# An antibody Fv against an HxlR-type helix-turn-helix protein

The surface this antibody fragment covers is mostly helical, with nonpolar and aromatic side chains set among charged ones, and it extends into the adjoining loops. It belongs to an HTH hxlR-type domain-containing protein from Lactobacillales.

Target sequence: MEKERCLRELALPLLGKWSIFIVLTLSEEEMYFAQLEREIGMISRKMLSQTLNDLIEIHIVYKKGESSTGQKTYYGLTPLGKSLLPHVYGLKNWMIANEEFLRKK

Starting design: VH: EVQLVQSGAEVKKPGESLKISCKGSGYDFTYFDIGWVRQMPGKGLEWMGIIYILGSIIRYSPSFQGQVTISADKSITTAYLQWSSLKASDTAMYYCARGGPFFSWYFKYWGQGTLVTVSS VL: DIVMTQTPLSSPVTLGQPASISCRSSQSLLGSDGHNKLSWLQQRPGQPPRLLIYKGSLRKSGVPDRFSGSGAGTDFTLKISRVEAEDVGVYYCMQDLELPFTFGGGTKVEIK

Structure prediction before any mutation:
């Protein structure tokens, strides 16, 4: 019996604490794992690896390079991952437009 | 490759209007913000303001609020800095600069500058 | 407004020797994301500024590793491990924690 993952299950990798930050960090260039770790800052290596694998599974991120050389592995956005960027920047714009209300005490 | 190309040097008289341009290329213009920076002759850098391109939302430095107008035309990927009535004290080099990703405004790319000279 | 104070105003340096530039902010630049919202810019004579360091210590791609940024909170340092002739120019720190964004007054590095 074939299980079809519902859309909620496919969405969970994108709703993680670090998912959107990883997408943004990869938006202009491919990066090594170590570069991503430094760019994001407060993420553990375990969490970065886990989030990257989740994003790869749903085809948002690709992994490129020699399989046996961990530090030489590049990560980047697939065409599908790049198509997510307009929605991420839309969220940024919404926050800027509503800054006064978001800051309300 | 990301490039910001500014319009050429201007020599103007006090009271004249002026609009200078900054054309962005090599990236998605609407998703990154453009800041304007003044450098008076022999002086340091002063942040004038920023336009959040996607929503055309503008934030000015208090020192420049009401002194200049910042705008953009998304269809030609160009940001503008504009004076309705120039003063001699507006003589300076003006730079546009593009911020980094998502709420990061470290200025990653800079235009070549536009020299504005205002003298009688 | 966050005031950015740079020292020294001028740093004459012998070729091949280190240079160190200090930037102090009137309040902490540490963002809620754990990054210091501090960058370092270089302006060579007759050229536009260019980014060297962002987030306090991260080197922009293509910037030589002789440039390093350190510090946190209110005190930041740019070091050039071995000054080369092409490093002559004015160096600025800038904060992007809150509007209005503000620059330090600049430090001129020159060869003596």
């Amino acid at each position: 019996m074939e299980k079809e993952r519902c859309l909620r299950e496919l969405a969970l990798p994108l709703l993680g604490k670090w998912s959107i930050f990883i997408v943004l960090t990869l938006s202009e260039e491919e990066m090594y794992f170590a570069q991503l770790e430094r760019e994001i800052g407060m993420i553990s290596r375990k969490m970065l690896s886990q989030t990257l694998n989740d994003l790869i599974e749903i085809h948002i991120v690709y992994k490129k390079g020699e399989s046996s050389t961990g530090q030489k592995t590049y990560y980047g956005l697939t065409p599908l991952g790049k198509s997510l960027l307009p929605h991420v920047y839309g969220l940024k714009n919404w926050m800027i437009a509503n800054e006064e209300f978001l800051r309300k005490k | 490759e990301v490039q910001l190309v500014q319009s050429g040097a201007e020599v103007k008289k006090p009271g004249e209007s002026l609009k200078i341009s900054c054309k962005g290329s090599g990236y998605d213009f609407t998703y990154f913000d453009i800041g304007w920076v003044r450098q008076m002759p022999g002086k340091g850098l002063e942040w004038m303001g920023i336009i959040y391109i996607l929503g055309s939302i503008i934030r000015y430095s208090p020192s420049f609020q009401g002194q200049v107008t910042i705008s953009a035309d998304k269809s030609i990927t160009t940001a503008y800095l504009q004076w309705s009535s120039l003063k001699a004290s507006d003589t300076a080099m003006y730079y546009c600069a593009r911020g980094g990703p998502f709420f990061s405004w470290y200025f990653k790319y800079w235009g070549q500058g536009t020299l504005v000279t205002v003298s009688s | 407004d966050i005031v950015m104070t740079q020292t020294p105003l001028s740093s004459p340096v012998t070729l091949g020797q280190p240079a160190s530039i200090s930037c102090r902010s009137s309040q902490s630049l540490l963002g809620s994301d754990g990054h210091n919202k501090l960058s370092w810019l270089q302006q060579r004579p007759g050229q536009p500024p260019r980014l060297l360091i962002y987030k306090g210590s991260l080197r922009k791609s293509g910037v030589p590793d002789r440039f390093s940024g350190s510090g946190a909170g209110t005190d930041f340092t740019l070091k050039i491990s071995r000054v080369e002739a092409e490093d002559v120019g004015v160096y600025y720190c800038m904060q992007d924690l809150e509007l209005p964004f503000t620059f330090g007054g600049g430090t001129k590095v020159e060869i003596k």

The structures and all effects on binding come from computational prediction, and none is measured. Binder residues carry H: for the heavy chain or L: for the light chain, and target residues have no prefix. Numbering is sequential along each chain and follows no antibody scheme. Each step is compared with the best design so far, and only favorable edits are carried forward.

## Step 1: H:W105L

Replacing H:Trp105 in CDR-H3 with leucine is computed to be unfavorable. The tryptophan only grazes Lys92, and the variant cannot be placed reliably on the target, so the contacts offer no explanation.

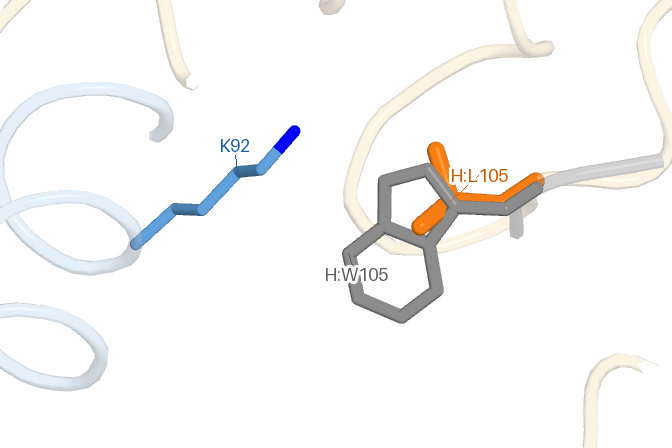
H:W105L beside Lys92, with the old side chain in gray, the new one in orange and the target in blue. The close-ups each come from a single predicted structure, whose polar contacts are dashed; the text counts only contacts that most of the models share.

## Step 2: L:H35F

Phenylalanine in place of L:His35 in CDR-L1 is computed to be neutral. The histidine hydrogen-bonds to the backbone of Glu39 and Ile40 and rests against Ile40. Phenylalanine cannot form those bonds, but it lies along Glu39, Ile40 and Gly41, which may compensate in this setting.

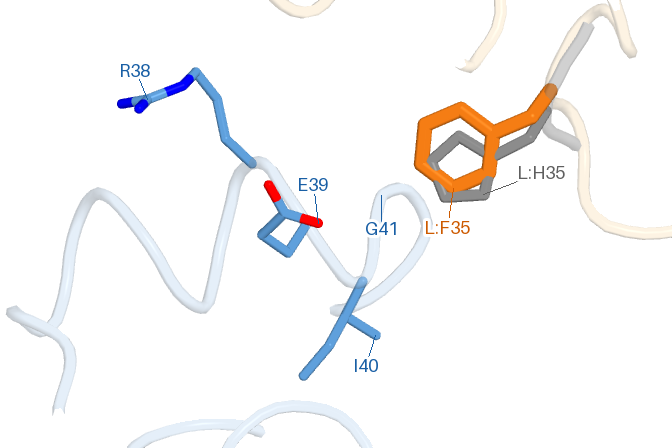
L:H35F with Arg38, Glu39, Ile40 and Gly41.

## Step 3: H:L54G

Removing the side chain of H:Leu54 in CDR-H2 leaves predicted binding about the same. Leucine lies against Tyr89 and Asn93, whereas glycine hardly reaches Asn93, and H:Ile57 also loses touch with Ala97. These contacts appear to contribute little on balance.

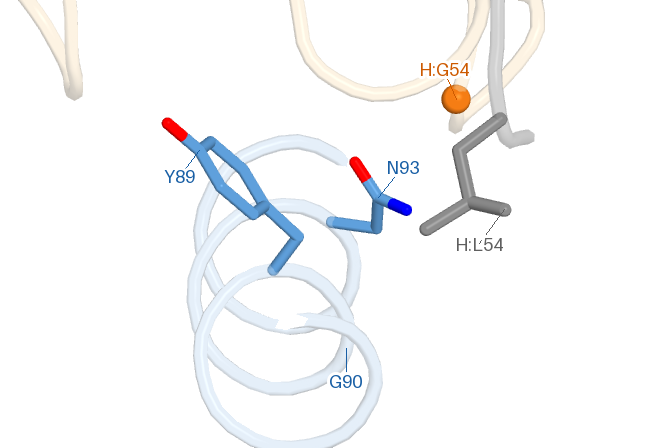
H:L54G with Tyr89, Gly90 and Asn93.

## Step 4: H:Y31V

In CDR-H1, exchanging H:Tyr31 for valine is computed to be unfavorable. The tyrosine rests on Pro86 and Tyr89. A short, beta-branched side chain may fail to reach that helix, although the variant's modelled position is too uncertain to confirm this.

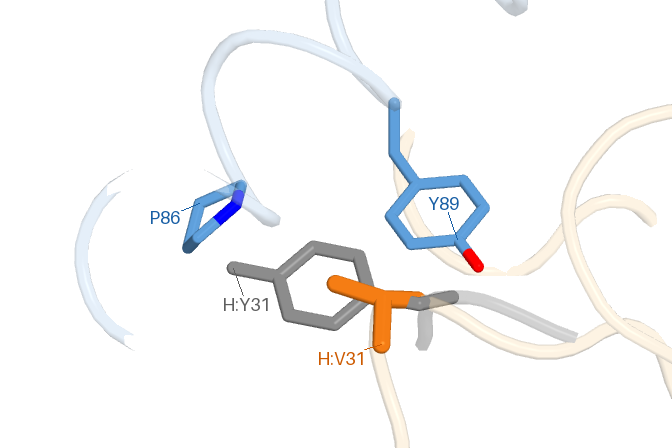
H:Y31V with Pro86 and Tyr89.

## Step 5: H:F102G

Changing H:Phe102 in CDR-H3 to glycine is computed to be favorable, and the edit is kept. The ring's contacts with Leu24, Val88 and Lys92 give way to hydrogen bonds from the glycine backbone to Tyr89 and Lys92.

Elsewhere, L:Asp33 gains a backbone-to-backbone hydrogen bond with Met42, and L:His35 gains bonds to the backbone of Arg38 and Gly41, while H:Phe103 leaves Ile96. A small, flexible residue plausibly lets the loop approach the helix and the light chain settle more closely.

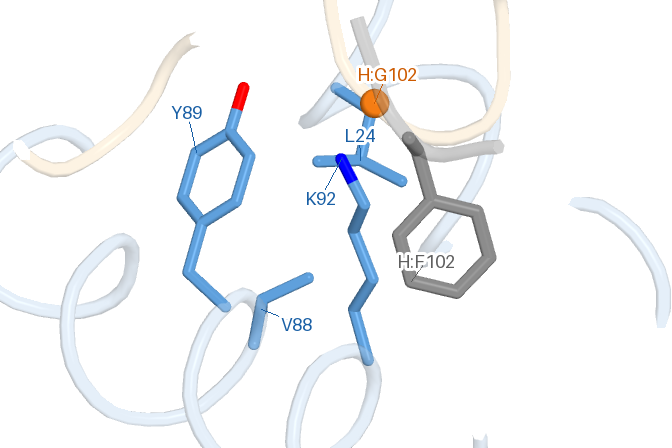
H:F102G with Leu24, Val88, Tyr89 and Lys92.

## Step 6: H:W105T

Threonine at H:Trp105 makes little computed difference. The tryptophan now brushes Lys92 and Ile96, while threonine makes no lasting contact with the target. A salt bridge appears between H:Arg59 and Glu99, without a net predicted benefit.

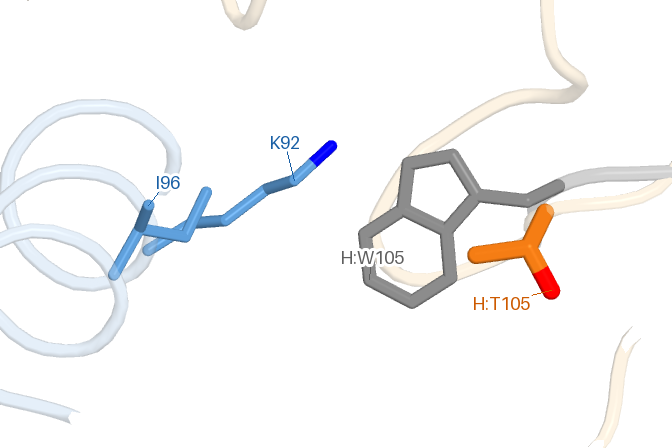
H:W105T with Lys92 and Ile96.

## Step 7: L:H35F

On the design carrying H:Gly102, replacing L:His35 with phenylalanine is computed to be unfavorable. The histidine here bonds to the backbone of Arg38, Glu39 and Gly41. Phenylalanine offers only packing against Glu39, Ile40 and Gly41, and the bond between L:Asp33 and Met42 disappears, though H:Arg59 pairs with Glu99.

The same edit is neutral in step 2. Histidine probably matters more once it holds a fuller hydrogen-bond network, so an edit's effect can depend on the rest of the design.

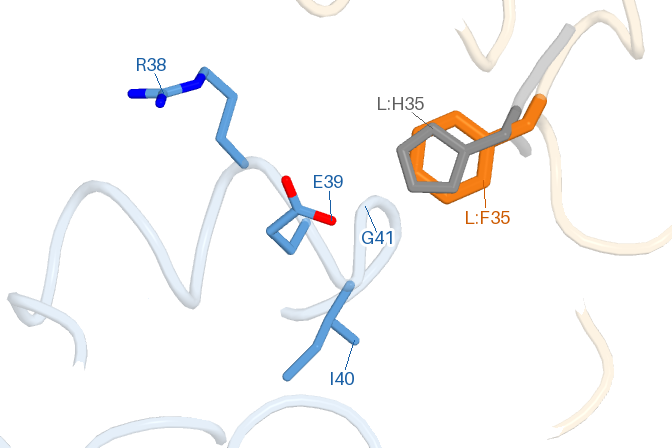
L:H35F beside the target segment from Arg38 to Gly41.

## Step 8: L:L58R

An arginine replacing L:Leu58 in CDR-L2 is computed to be unfavorable. Leucine sits against Arg38 and Glu39. Arginine adds a salt bridge with Glu39 and a hydrogen bond to the Arg38 backbone, but brings its positive charge close to that of Arg38.

Meanwhile, L:Asp33 loses its bond to Met42, and L:His35 loses its bond to Arg38 and its packing on Gly41. Repulsion and disturbed neighbors may outweigh the new salt bridge.

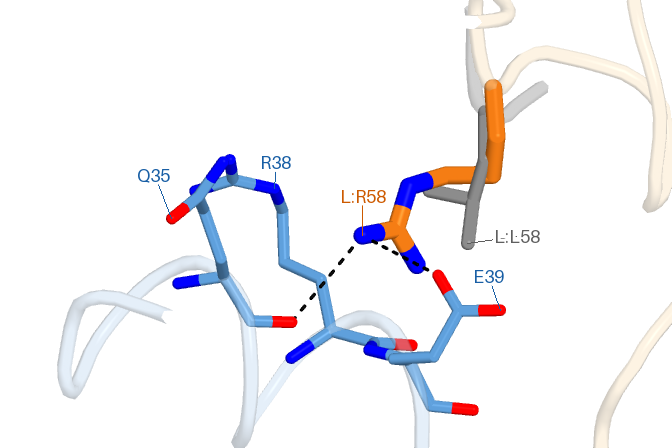
L:L58R with Gln35, Arg38 and Glu39.

## Step 9: H:Y52M

Swapping H:Tyr52 in CDR-H2 for methionine is computed to be unfavorable. Both side chains contact Ile96, but the backbone of H:Gly55 loses its hydrogen bond to Asn93. The rigid ring may support the loop's shape better than a flexible chain does.

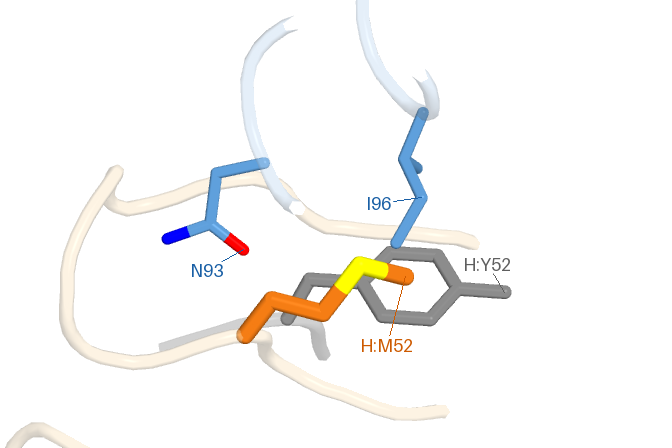
H:Y52M with Asn93 and Ile96.

## Step 10: H:L54I

With isoleucine in place of H:Leu54, the computed effect is neutral. Both isomers lie against Tyr89 and Asn93, and H:Tyr31 picks up a contact with Leu85. Together with the glycine result, this suggests a tolerant position.

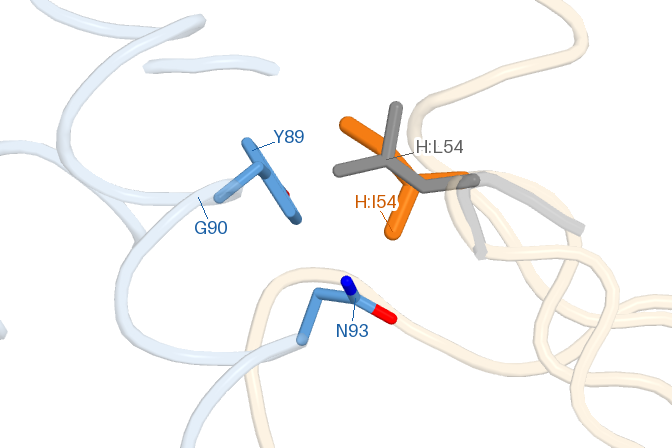
H:L54I with Tyr89, Gly90 and Asn93.

## Step 11: H:R59V

Valine at H:Arg59 in CDR-H2 is computed to be unfavorable. In the best design so far, the arginine hydrogen-bonds to the backbone of Ile96. Valine has neither the reach nor a side-chain donor and makes no stable contact, which likely accounts for the loss.

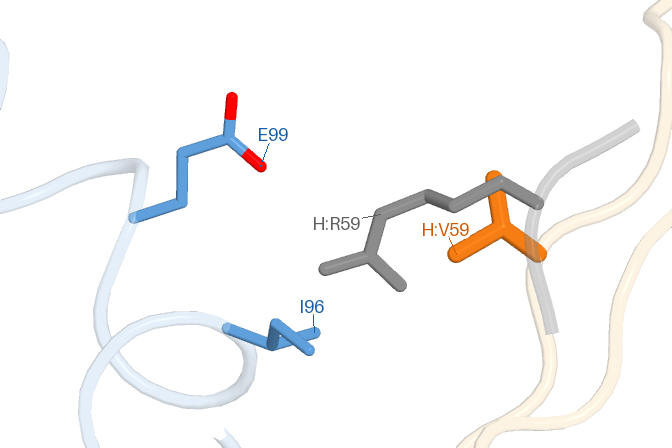
H:R59V with Ile96 and Glu99.

## Step 12: H:F103Q

Converting H:Phe103 in CDR-H3 to glutamine is computed to be strongly unfavorable. The ring nestles against Leu24, Lys92 and Met95. Glutamine still meets Leu24 and Lys92 but loses Met95, and its polar amide is probably a poor match for this largely nonpolar patch.

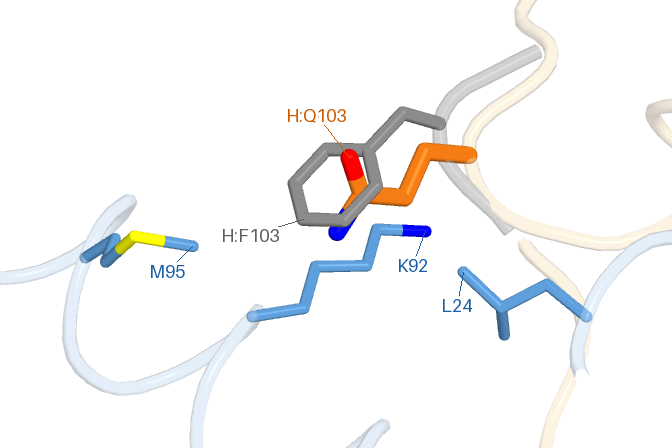
H:F103Q with Leu24, Lys92 and Met95.

## Step 13: L:Y54M

In the light-chain framework, methionine for L:Tyr54 is computed to be strongly unfavorable. The tyrosine both leans on Glu39 and hydrogen-bonds to it. Loss of the ring and its hydroxyl is a plausible cause, but the variant yields no dependable model of the complex to inspect.

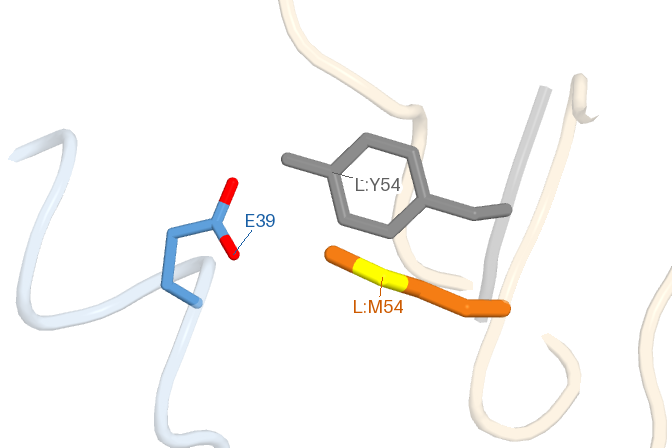
L:Y54M with Glu39.

## Step 14: H:W105R

Arginine at H:Trp105 is computed to be favorable and is carried forward. The tryptophan's glancing contacts with Lys92 and Ile96 disappear, the arginine finds no consistent partner on the target, and L:Asp33 loses its bond to Met42. The contacts do not explain the gain.

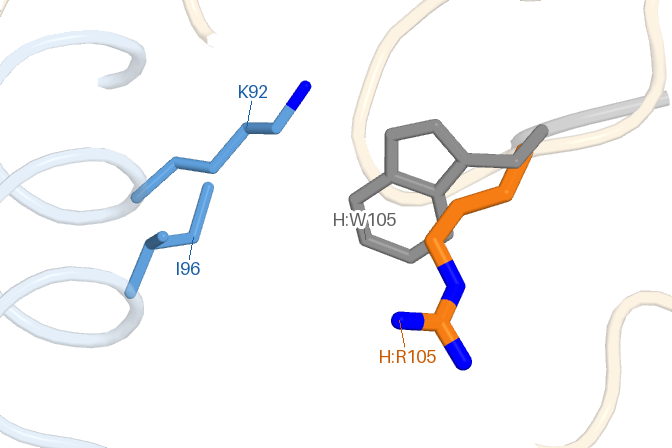
H:W105R with Lys92 and Ile96.

## Step 15: H:Y31L

The change from H:Tyr31 to leucine is computed to be favorable and is retained. Packing shifts from Pro86 and Tyr89 to Leu85 and Tyr89, while H:Ile57 takes over the Asn93 contact from H:Leu54. Leucine reaches farther than valine and is less bulky than tyrosine, so it may fit this nonpolar surface better than either.

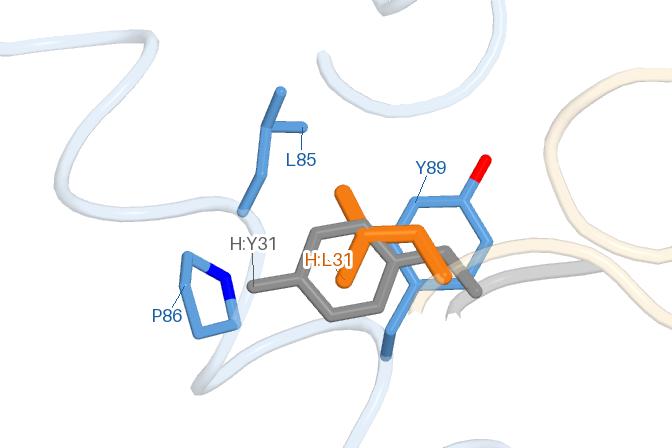
H:Y31L with Leu85, Pro86 and Tyr89.

## The design with H:Y31L, H:F102G and H:W105R

The best design overall combines these three heavy-chain edits. It is computed to be far more favorable than the start, and its interface is predicted with moderate confidence.

Final design: VH: EVQLVQSGAEVKKPGESLKISCKGSGYDFTLFDIGWVRQMPGKGLEWMGIIYILGSIIRYSPSFQGQVTISADKSITTAYLQWSSLKASDTAMYYCARGGPGFSRYFKYWGQGTLVTVSS VL: DIVMTQTPLSSPVTLGQPASISCRSSQSLLGSDGHNKLSWLQQRPGQPPRLLIYKGSLRKSGVPDRFSGSGAGTDFTLKISRVEAEDVGVYYCMQDLELPFTFGGGTKVEIK

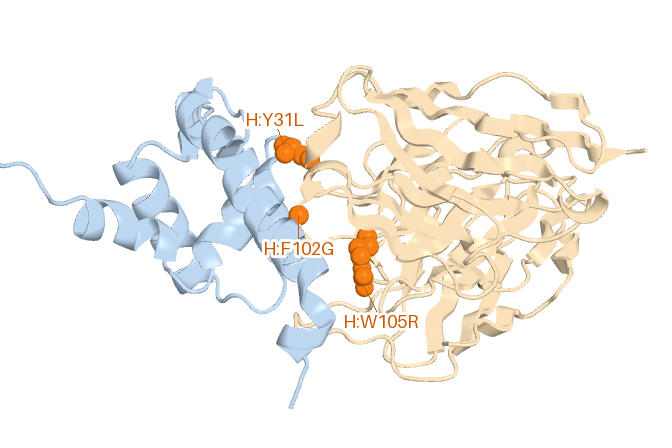
The whole final complex, with the target in pale blue, the binder in pale orange and the side chains that differ from the start as orange spheres.

## What this target wants from a binder

On the heavy-chain side, the predictions favor nonpolar groups sized to the helical surface: the H:Phe103 ring against Phe21, Leu24, Lys92 and Met95, H:Leu31 against Leu85 and Tyr89, and H:Tyr52 against Ile96. They also favor H:Gly102, whose backbone bonds to Tyr89 and Lys92, and a long donor such as H:Arg59 that reaches the Ile96 backbone.

Around Glu39, they favor rings that can hydrogen-bond, namely L:Tyr54 and L:His35, with uncharged L:Leu58 beside Arg38. Modelled salt bridges join H:Arg98 and H:Lys108 to Glu28, and L:Lys55 to Glu39, though no edit tests them. H:Leu54 tolerates both replacements tried, and H:Arg105 is preferred for reasons the contacts do not reveal.

The largest predicted penalties come from giving up the ring of H:Phe103 or L:Tyr54. The predictions also disfavor valine in place of H:Tyr31 or H:Arg59, methionine for H:Tyr52, a positive charge next to Arg38 and, in the starting design, leucine for H:Trp105.